The target was a Defective in cullin neddylation protein from the yeast family Saccharomycetaceae, possibly a single domain of it. The site was a mostly helical surface with adjoining loops, where acidic side chains lay among hydrophobic ones.

Target sequence: MASGTTNVSQQQVDKFRNAQIPEQLEDEILDVYARYSLDQDMTLRDLDGYFTDLEMPEELTKLVRRDEVVIPGTDVIDFSKIVKITYWLLIFMDNAAIVDDFWQLLVTCSGRDKQFPNVEWKDHVLGPNELKRIADFADMDDSSGVLDQLMKCATQGNRRYITYLDFAIILGKLGYLRF

The binder was a nanobody, numbered sequentially along its chain, and began as: EVQLLESGGGLVQAGDSLRLSCAASGRSLFRREMGWFRQAPGKEREFVAAIKRFSTDIYYADSVKGRFTISRDNAKNTVYLQMNSLKPEDTAIYYCAASRPFLSDSYDDQDEYNYWGQGTQVTVSS

The predicted pose of the binder on its target:
């Protein structure tokens, strides 16, 4: 058990939010990152190789967005960002049962799986219409704009939809992921 | 590539305790679910315990719940199995195993583990 109930939830949220990565794991990430950054900057074209060298599953890494890894306005990989997202992906893998169960429930309640039956579960996206259908299913009153606020929080206002990865990040920030 | 080496086995009497260690070399165990399996003479290998890579999510076979404790020390890249209140039916070769990097909900399925140690013998006399 990570910590007590009152301090564990906020302490765990702070550890997740701040990406307080164990030193041994950070060193391993640095070793792989160095393969792509010794002679020139690591860029987006190196990202697939980086994740492959770390043996990360493609069905998860394909969801990683450009703005989660690059220096703004460039294709150059920001080391702090790549460390953070790599650490978060490992946490999501360790919590896959809960993340997958909740995501599949959301996809089902949204009707997305019936509308797009050939899309893999992790590849679905949930936009405003899907979130409204989920809220209706859960018998939630959305007259106060809660769904719009949730969308903005999850996407930093940059998107009108959330992904599996966005949802996993929300769970981490809410203290539902153990690590 | 991960190489696993078990230690701590031996001959003990019923009711005694033993602590098995599984030291890993090569890559970090942080990225893997770890498990202990055992195989008694003339029987199929069976699941004993498993531990998630970051969390305290821990799973035990019913036959060892309350007596065995799995733990990990990431700084030493080592997984432990503390075995208390040992019984003659615990006699077996104990194997440490590491999962593939992405393991779904099959923590007790030995086919989901792709690295195995050589095993250590535990013999419990009555």
């Amino acid at each position: 058990m990570a910590s007590g109930t009152t301090n564990v939830s906020q302490q765990q949220v702070d550890k997740f939010r701040n990406a307080q990565i164990p030193e041994q794991l950070e060193d391993e990430i640095l070793d792989v990152y160095a393969r792509y950054s010794l002679d020139q900057d690591m860029t987006l074209r190196d990202l697939d190789g980086y994740f492959t060298d770390l043996e990360m599953p493609e069905e998860l890494t394909k969801l990683v967005r450009r703005d989660e890894v690059v220096i703004p306005g460039t294709d150059v990989i920001d080391f702090s960002k790549i460390v953070k997202i790599t650490y978060w992906l490992l946490i999501f893998m360790d919590n896959a049962a809960i993340v997958d169960d909740f995501w599949q429930l959301l996809v089902t309640c949204s009707g997305r799986d019936k509308q797009f039956p050939n899309v893999e579960w992790k590849d679905h996206v949930l936009g405003p219409n899907e979130l409204k259908r989920i809220a209706d299913f859960a018998d939630m009153d959305d007259s106060s704009g809660v769904l719009d606020q949730l969308m903005k929080c999850a996407t930093q206002g940059n998107r009108r939809y959330i992904t599996y990865l966005d949802f996993a990040i929300i769970l981490g920030k809410l203290g539902y992921l153990r690590f | 590539e991960v190489q696993l080496l078990e230690s701590g086995g031996g001959l003990v009497q019923a009711g005694d305790s033993l602590r098995l260690s599984c030291a890993a070399s090569g890559r970090s165990l942080f990225r893997r679910e770890m498990g202990w399996f055992r195989q008694a003479p003339g029987k199929e290998r069976e699941f004993v315990a498993a531990i998630k890579r970051f969390s305290t999510d821990i799973y035990y076979a019913d036959s060892v719940k309350g007596r065995f404790t799995i733990s990990r020390d990431n700084a030493k890249n080592t997984v432990y199995l503390q075995m208390n209140s040992l019984k003659p039916e615990d006699t077996a070769i104990y194997y440490c195993a590491a999962s593939r990097p992405f393991l779904s909900d099959s923590y007790d399925d030995q086919d989901e583990y792709n690295y195995w140690g050589q095993g250590t013998q535990v013999t419990v006399s009555s």

Nothing was measured experimentally; all structures and binding effects were computational predictions.

Trial 1 made F54L and S55N in CDR2. Binder Phe54 had packed against target Tyr87, Leu90, Ile91, Asp94 and Phe179, while Ser55 had no lasting contact. The mutant was predicted to bind more avidly than the starting design and became the running best. Its Leu54 lay against target Asp94 and Arg178, and its Asn55 found no steady partner, so the contacts did not explain the gain.

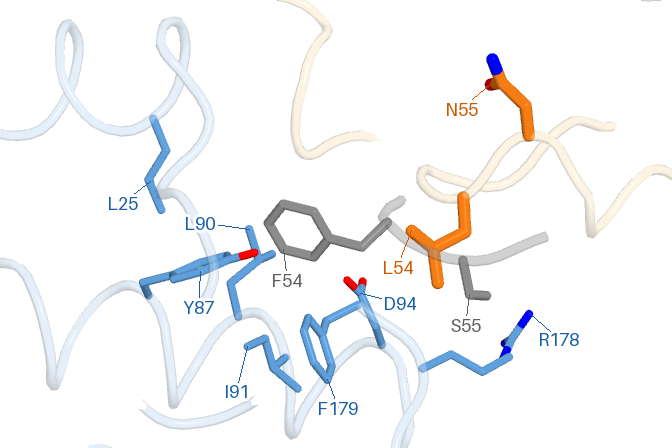
F54L and S55N near target Tyr87, Asp94 and Arg178, with old side chains gray, new ones orange and target residues blue. These views use one predicted model apiece and draw its polar contacts as dashes; a bond that most other predictions lack is treated as absent in the text.

Trial 2 combined the reversions L54F and N55S with R31I and F102W. In CDR1, Arg31 had formed a salt bridge with target Glu28; in CDR3, Phe102 had rested on target Pro57 and Met93. Once these mutations were introduced, the modelled interaction weakened greatly, and they were dropped. No reliable binding geometry emerged to show which was responsible.

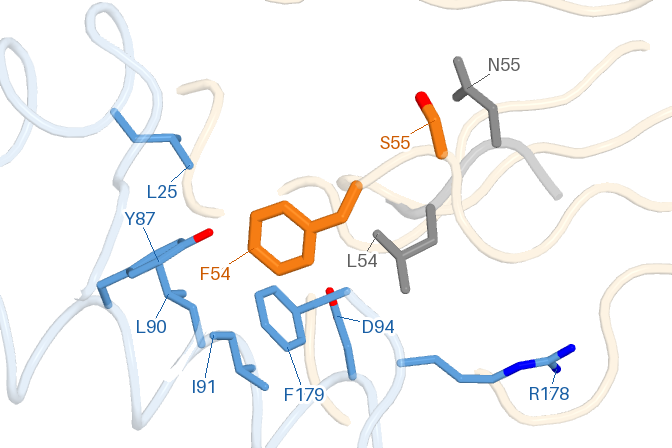
L54F and N55S near target Leu90, Asp94 and Arg178.

Trial 3 made R32Y in CDR1 and P101G, F102Y and D111S in CDR3. Binder Arg32 and Pro101 had contacted target Glu55, Phe102 had touched target Pro57 and Met93, and Asp111 had no steady partner. For this variant, predicted affinity rose, making it the running best. The binder shifted, and its Tyr32 packed against and hydrogen-bonded to target Glu55. Its Tyr102 spread across target Pro57, Glu59, Leu60, Met93 and Ala96, hydrogen-bonding to Glu59. A ring tipped with a hydroxyl plausibly suited this mixed hydrophobic and acidic surface, although no mutation was tested alone.

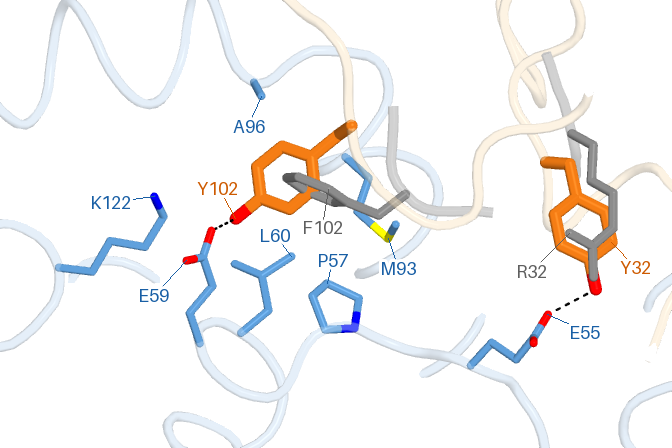
F102Y and R32Y near target Glu55, Pro57, Glu59 and Met93.

Trial 4 made R27K and G101Y. Arg27 in CDR1 had touched target Glu55 and hydrogen-bonded to the backbone of target Asp53, while binder Gly101 had grazed target Met93. Relative to the running best, computed binding was essentially unchanged, and neither was kept. Both new residues made little contact, suggesting that these positions had some latitude.

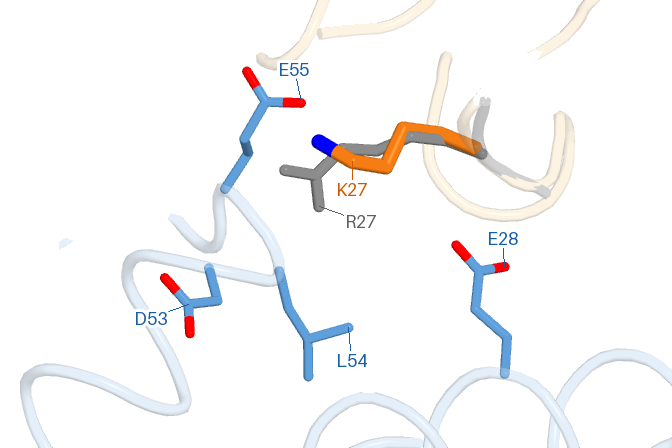
R27K near target Glu28, Asp53 and Glu55.

Trial 5 made T56A in CDR2 and R100S in CDR3. Binder Thr56 had brushed target Arg178, and Arg100 had leaned on target Glu55. Introduced into the binder, the pair roughly conserved predicted affinity and was not retained. Ala56 lost touch with the target, but Ser100 still met target Glu55, so a positive charge there seemed dispensable.

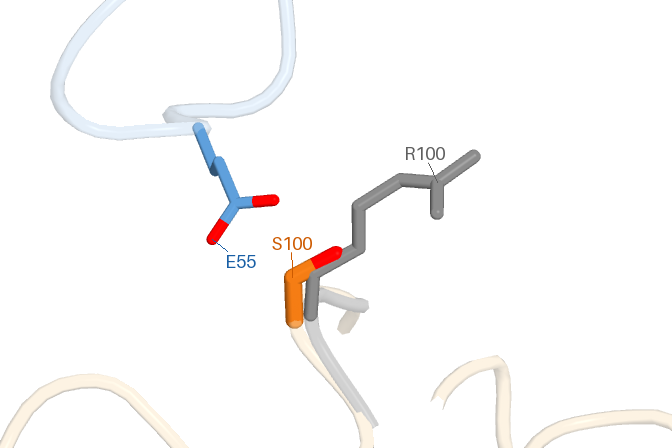
R100S beside target Glu55.

Trial 6 made L54Y and Y102N. In the shifted pose, binder Leu54 had nestled against target Tyr87, Leu90 and Ile91, while Tyr102 had covered the patch around target Pro57. With these mutations, binding was expected to weaken sharply, and the running best stood. Binder Tyr54 still packed on the target, but Asn102 only skimmed target Met93 and Ala96. Losing the broad ring contact was a likely cause, though the added bulk at binder position 54 could have contributed.

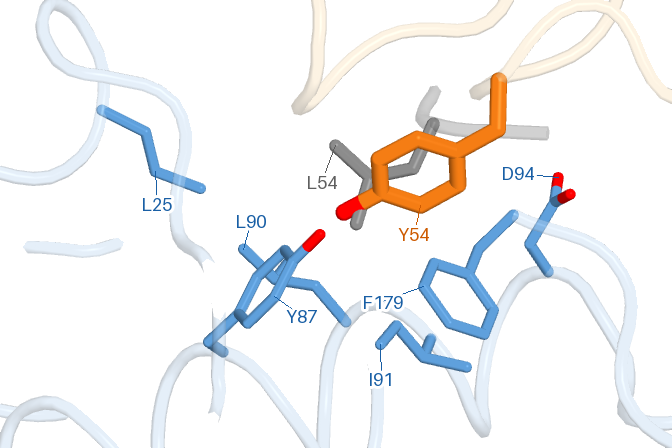
L54Y near target Tyr87, Ile91, Asp94 and Phe179.

Trial 7 made R53E and D57Y in CDR2. Binder Arg53 and Asp57 had formed salt bridges with target Asp94 and Arg178, respectively. This binder was predicted to bind far less avidly than the running best and was discarded. It could not be placed with confidence, perhaps because both charge pairs were removed and a carboxylate was brought toward target Asp94.

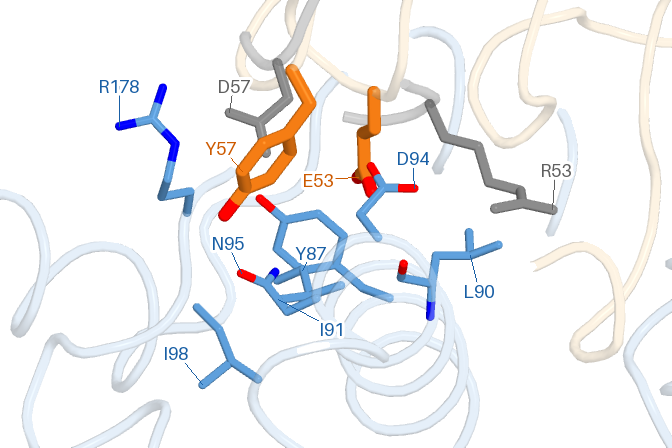
R53E and D57Y laid onto the earlier design's pose, near target Asp94 and Arg178.

Trial 8 made R31I and S104G. Binder Arg31 had paired with target Glu28 and contacted target Asp53 and Leu54, while Ser104 in CDR3 had touched target Ala97. Once both were introduced, the modelled interaction persisted about unaltered, and neither was carried forward. Binder Ile31 made only glancing contacts, and Gly104 no steady ones. Binder Arg27 took over the salt bridge to target Glu28, which may have compensated.

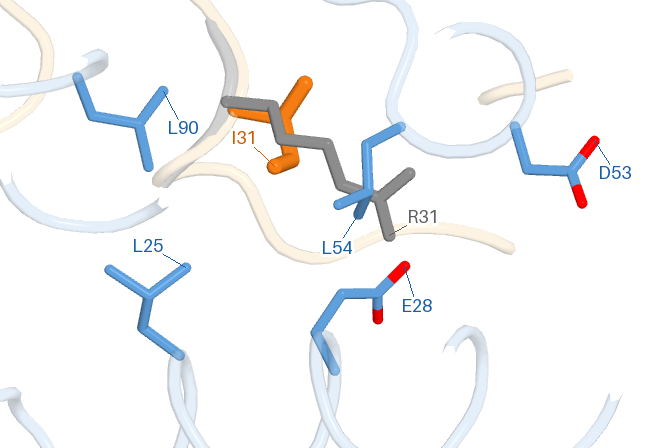
R31I near target Leu25, Glu28 and Leu54.

Trial 9 made N55S and D57N. Binder Asn55 had by now hydrogen-bonded to target Asp94 and packed against target Arg178, the salt-bridge partner of binder Asp57. For this variant, predicted affinity stayed about level, and the running best remained. Binder Ser55 lost those contacts, but Asn57 hydrogen-bonded to target Arg178, suggesting that a neutral polar partner sufficed.

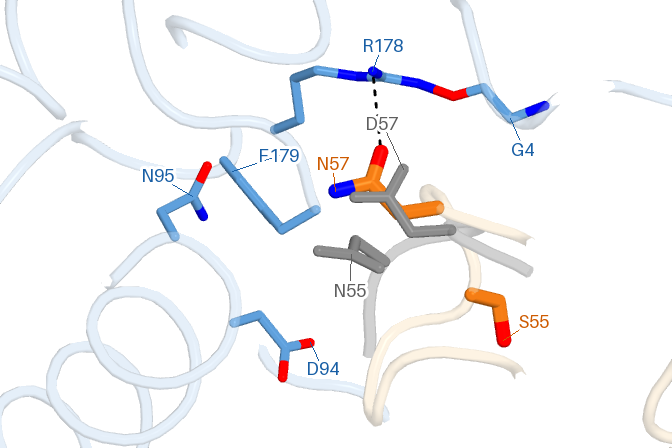
N55S and D57N near target Asp94 and Arg178.

Trial 10 made R31L and Y32K. Binder Arg31 had bridged to target Glu28, and Tyr32 had hydrogen-bonded to target Glu55. Relative to the running best, computed binding deteriorated severely, and the pair was rejected. No dependable pose was found. Lysine, despite its complementary charge, may have been unable to replace the packing of the ring.

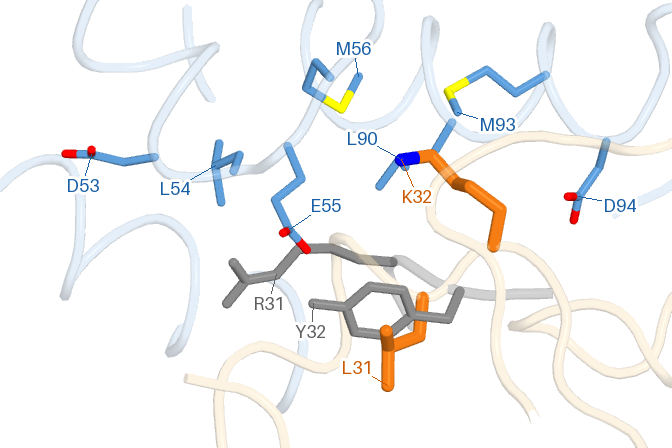
R31L and Y32K laid onto the earlier design's pose, near target Leu54 and Glu55.

Trial 11 paired R31L with I58T in CDR2. Binder Arg31 had engaged target Glu28, Asp53 and Leu54, whereas Ile58 had no lasting target contact. Introduced together, they improved predicted affinity and gave a new running best. Binder Leu31 packed against target Glu28 and Leu54, and Thr58 stayed off the interface. Binder Arg27 gained salt bridges to target Glu28 and Glu55, although Arg53 lost its bridge to target Asp94. Leucine may have supplied packing while Arg27 handled the charges, but I58T could also have helped. The result pointed to Y32K as the likelier liability in trial 10.

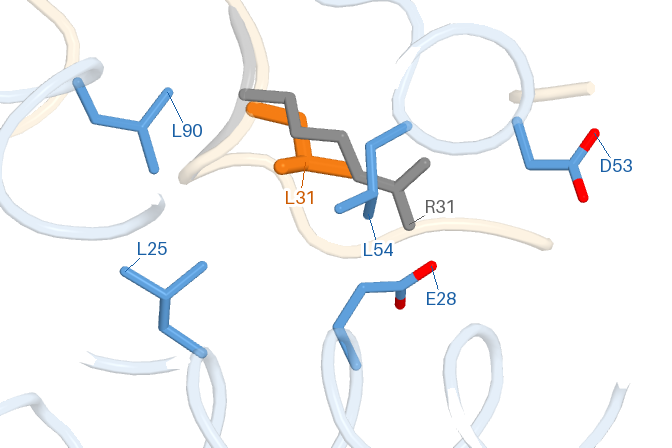
R31L near target Leu25, Glu28 and Leu54.

Trial 12 made L31V, N55S, R100K and S104G. Binder Leu31 had touched target Glu28 and Leu54, and Asn55 had touched target Asp94, Arg178 and Phe179. Binder Arg100 had paired with target Glu55, while Ser104 made only light contacts. With these mutations, binding was expected to weaken, so none was kept. Binder Ser55 retained only target Phe179, and the other new residues scarcely reached the target. Several small losses probably added up, since N55S and S104G had each appeared in neutral variants.

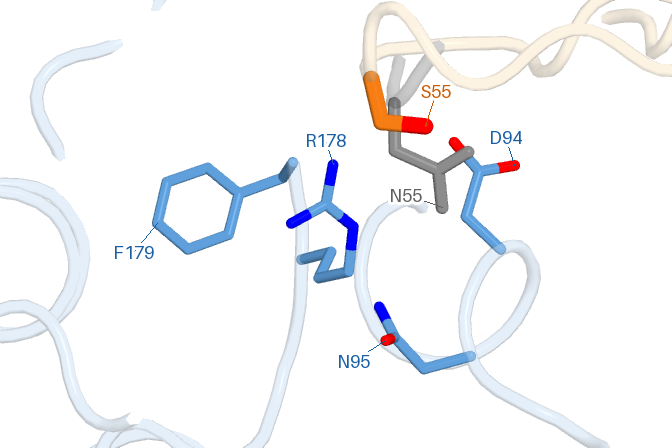
N55S near target Asp94, Arg178 and Phe179.

Trial 13 combined S28T and F30R in CDR1 with L31V and N55S. Binder Ser28 had contacted target Glu28, and Phe30 had lain against target Pro22 and Leu25. This binder was predicted to bind much less avidly than the running best and was set aside. Its Thr28 lost a backbone hydrogen bond, its Arg30 held only target Pro22, and its Val31 and Ser55 again made sparse contacts. Poorer hydrophobic packing by CDR1 was a plausible cause.

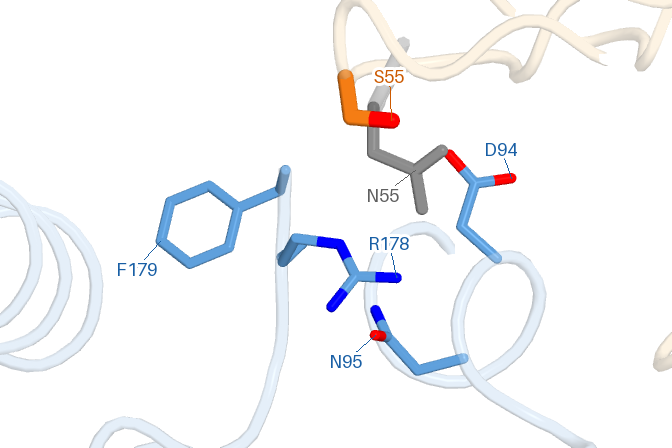
N55S beside target Asp94, Asn95, Arg178 and Phe179.

Trial 14 made L54H and S104M. Binder Leu54 had sat against target Tyr87, Leu90 and Ile91, while Ser104 had brushed target Ala96, Ala97 and Asp100. Once they were introduced, the modelled interaction weakened, and the running best stood. Binder His54 added a hydrogen bond to target Asp94 but left target Tyr87, and Met104 packed against both target alanines. A polar ring may have suited the hydrophobic patch less well than leucine, though its effect was not isolated.

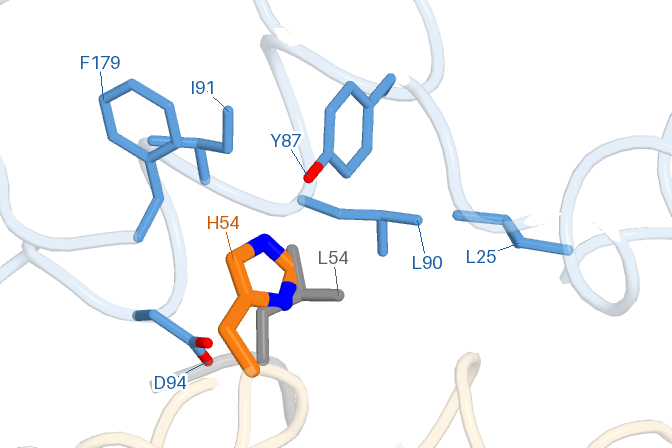
L54H near target Tyr87, Leu90, Ile91 and Asp94.

Trial 15 replaced the same two residues, with the same prior contacts, through L54G and S104W. For this variant, predicted affinity fell, and it was not kept. Binder Gly54 retained only a backbone hydrogen bond to target Asp94, while Trp104 rested on target Ala97. The tryptophan probably could not repay the lost leucine packing, and may have carried its own cost.

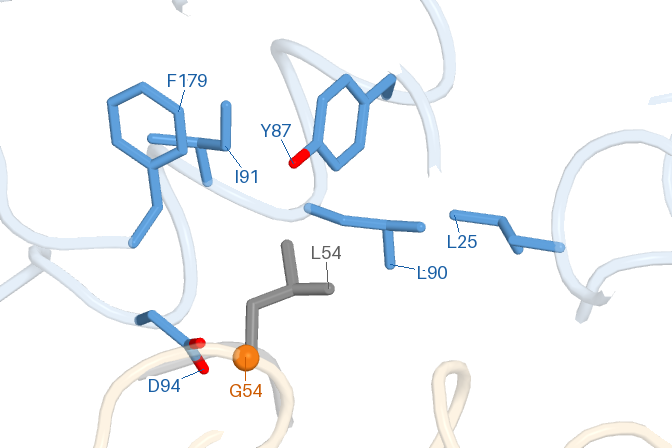
L54G near target Tyr87, Leu90, Ile91 and Asp94.

The overall best came from trial 11 and was predicted to bind far better than the start, with a confidently modelled interface. It carried R31L, R32Y, F54L, S55N, I58T, P101G, F102Y and D111S.

Final sequence: EVQLLESGGGLVQAGDSLRLSCAASGRSLFLYEMGWFRQAPGKEREFVAAIKRLNTDTYYADSVKGRFTISRDNAKNTVYLQMNSLKPEDTAIYYCAASRGYLSDSYDDQSEYNYWGQGTQVTVSS

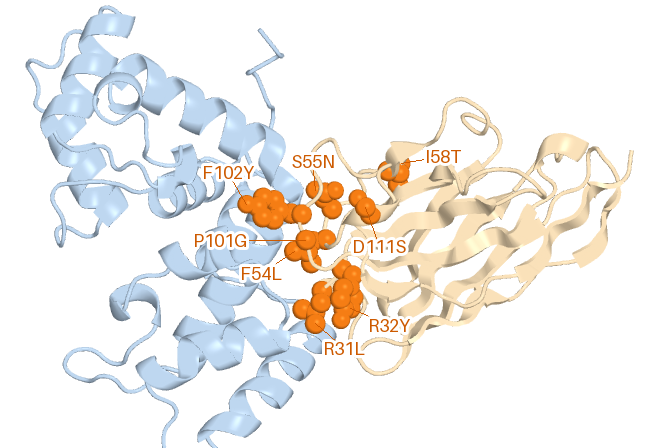
The final complex, with the target pale blue, the binder pale orange and side chains that differ from the start as orange spheres.

Overall, the predictions favored hydrophobic packing bordered by partners for the target's charged residues. On the binder, that meant tyrosine at 102 over target Pro57, Glu59 and Met93, tyrosine at 32 against target Glu55, and leucine at 54 against target Tyr87, Leu90 and Ile91. They also favored phenylalanine at 30 and leucine at 31 for CDR1 packing, arginine at 53 near target Asp94, and aspartate or asparagine at 57 facing target Arg178. Binder positions 27, 56, 100 and 101 appeared more tolerant. With the caution that mutations always came in groups, the changes to avoid were rings or glycine at 54, a small polar residue at 102, lysine at 32, arginine at 30, valine at 31 and charge reversal at 53.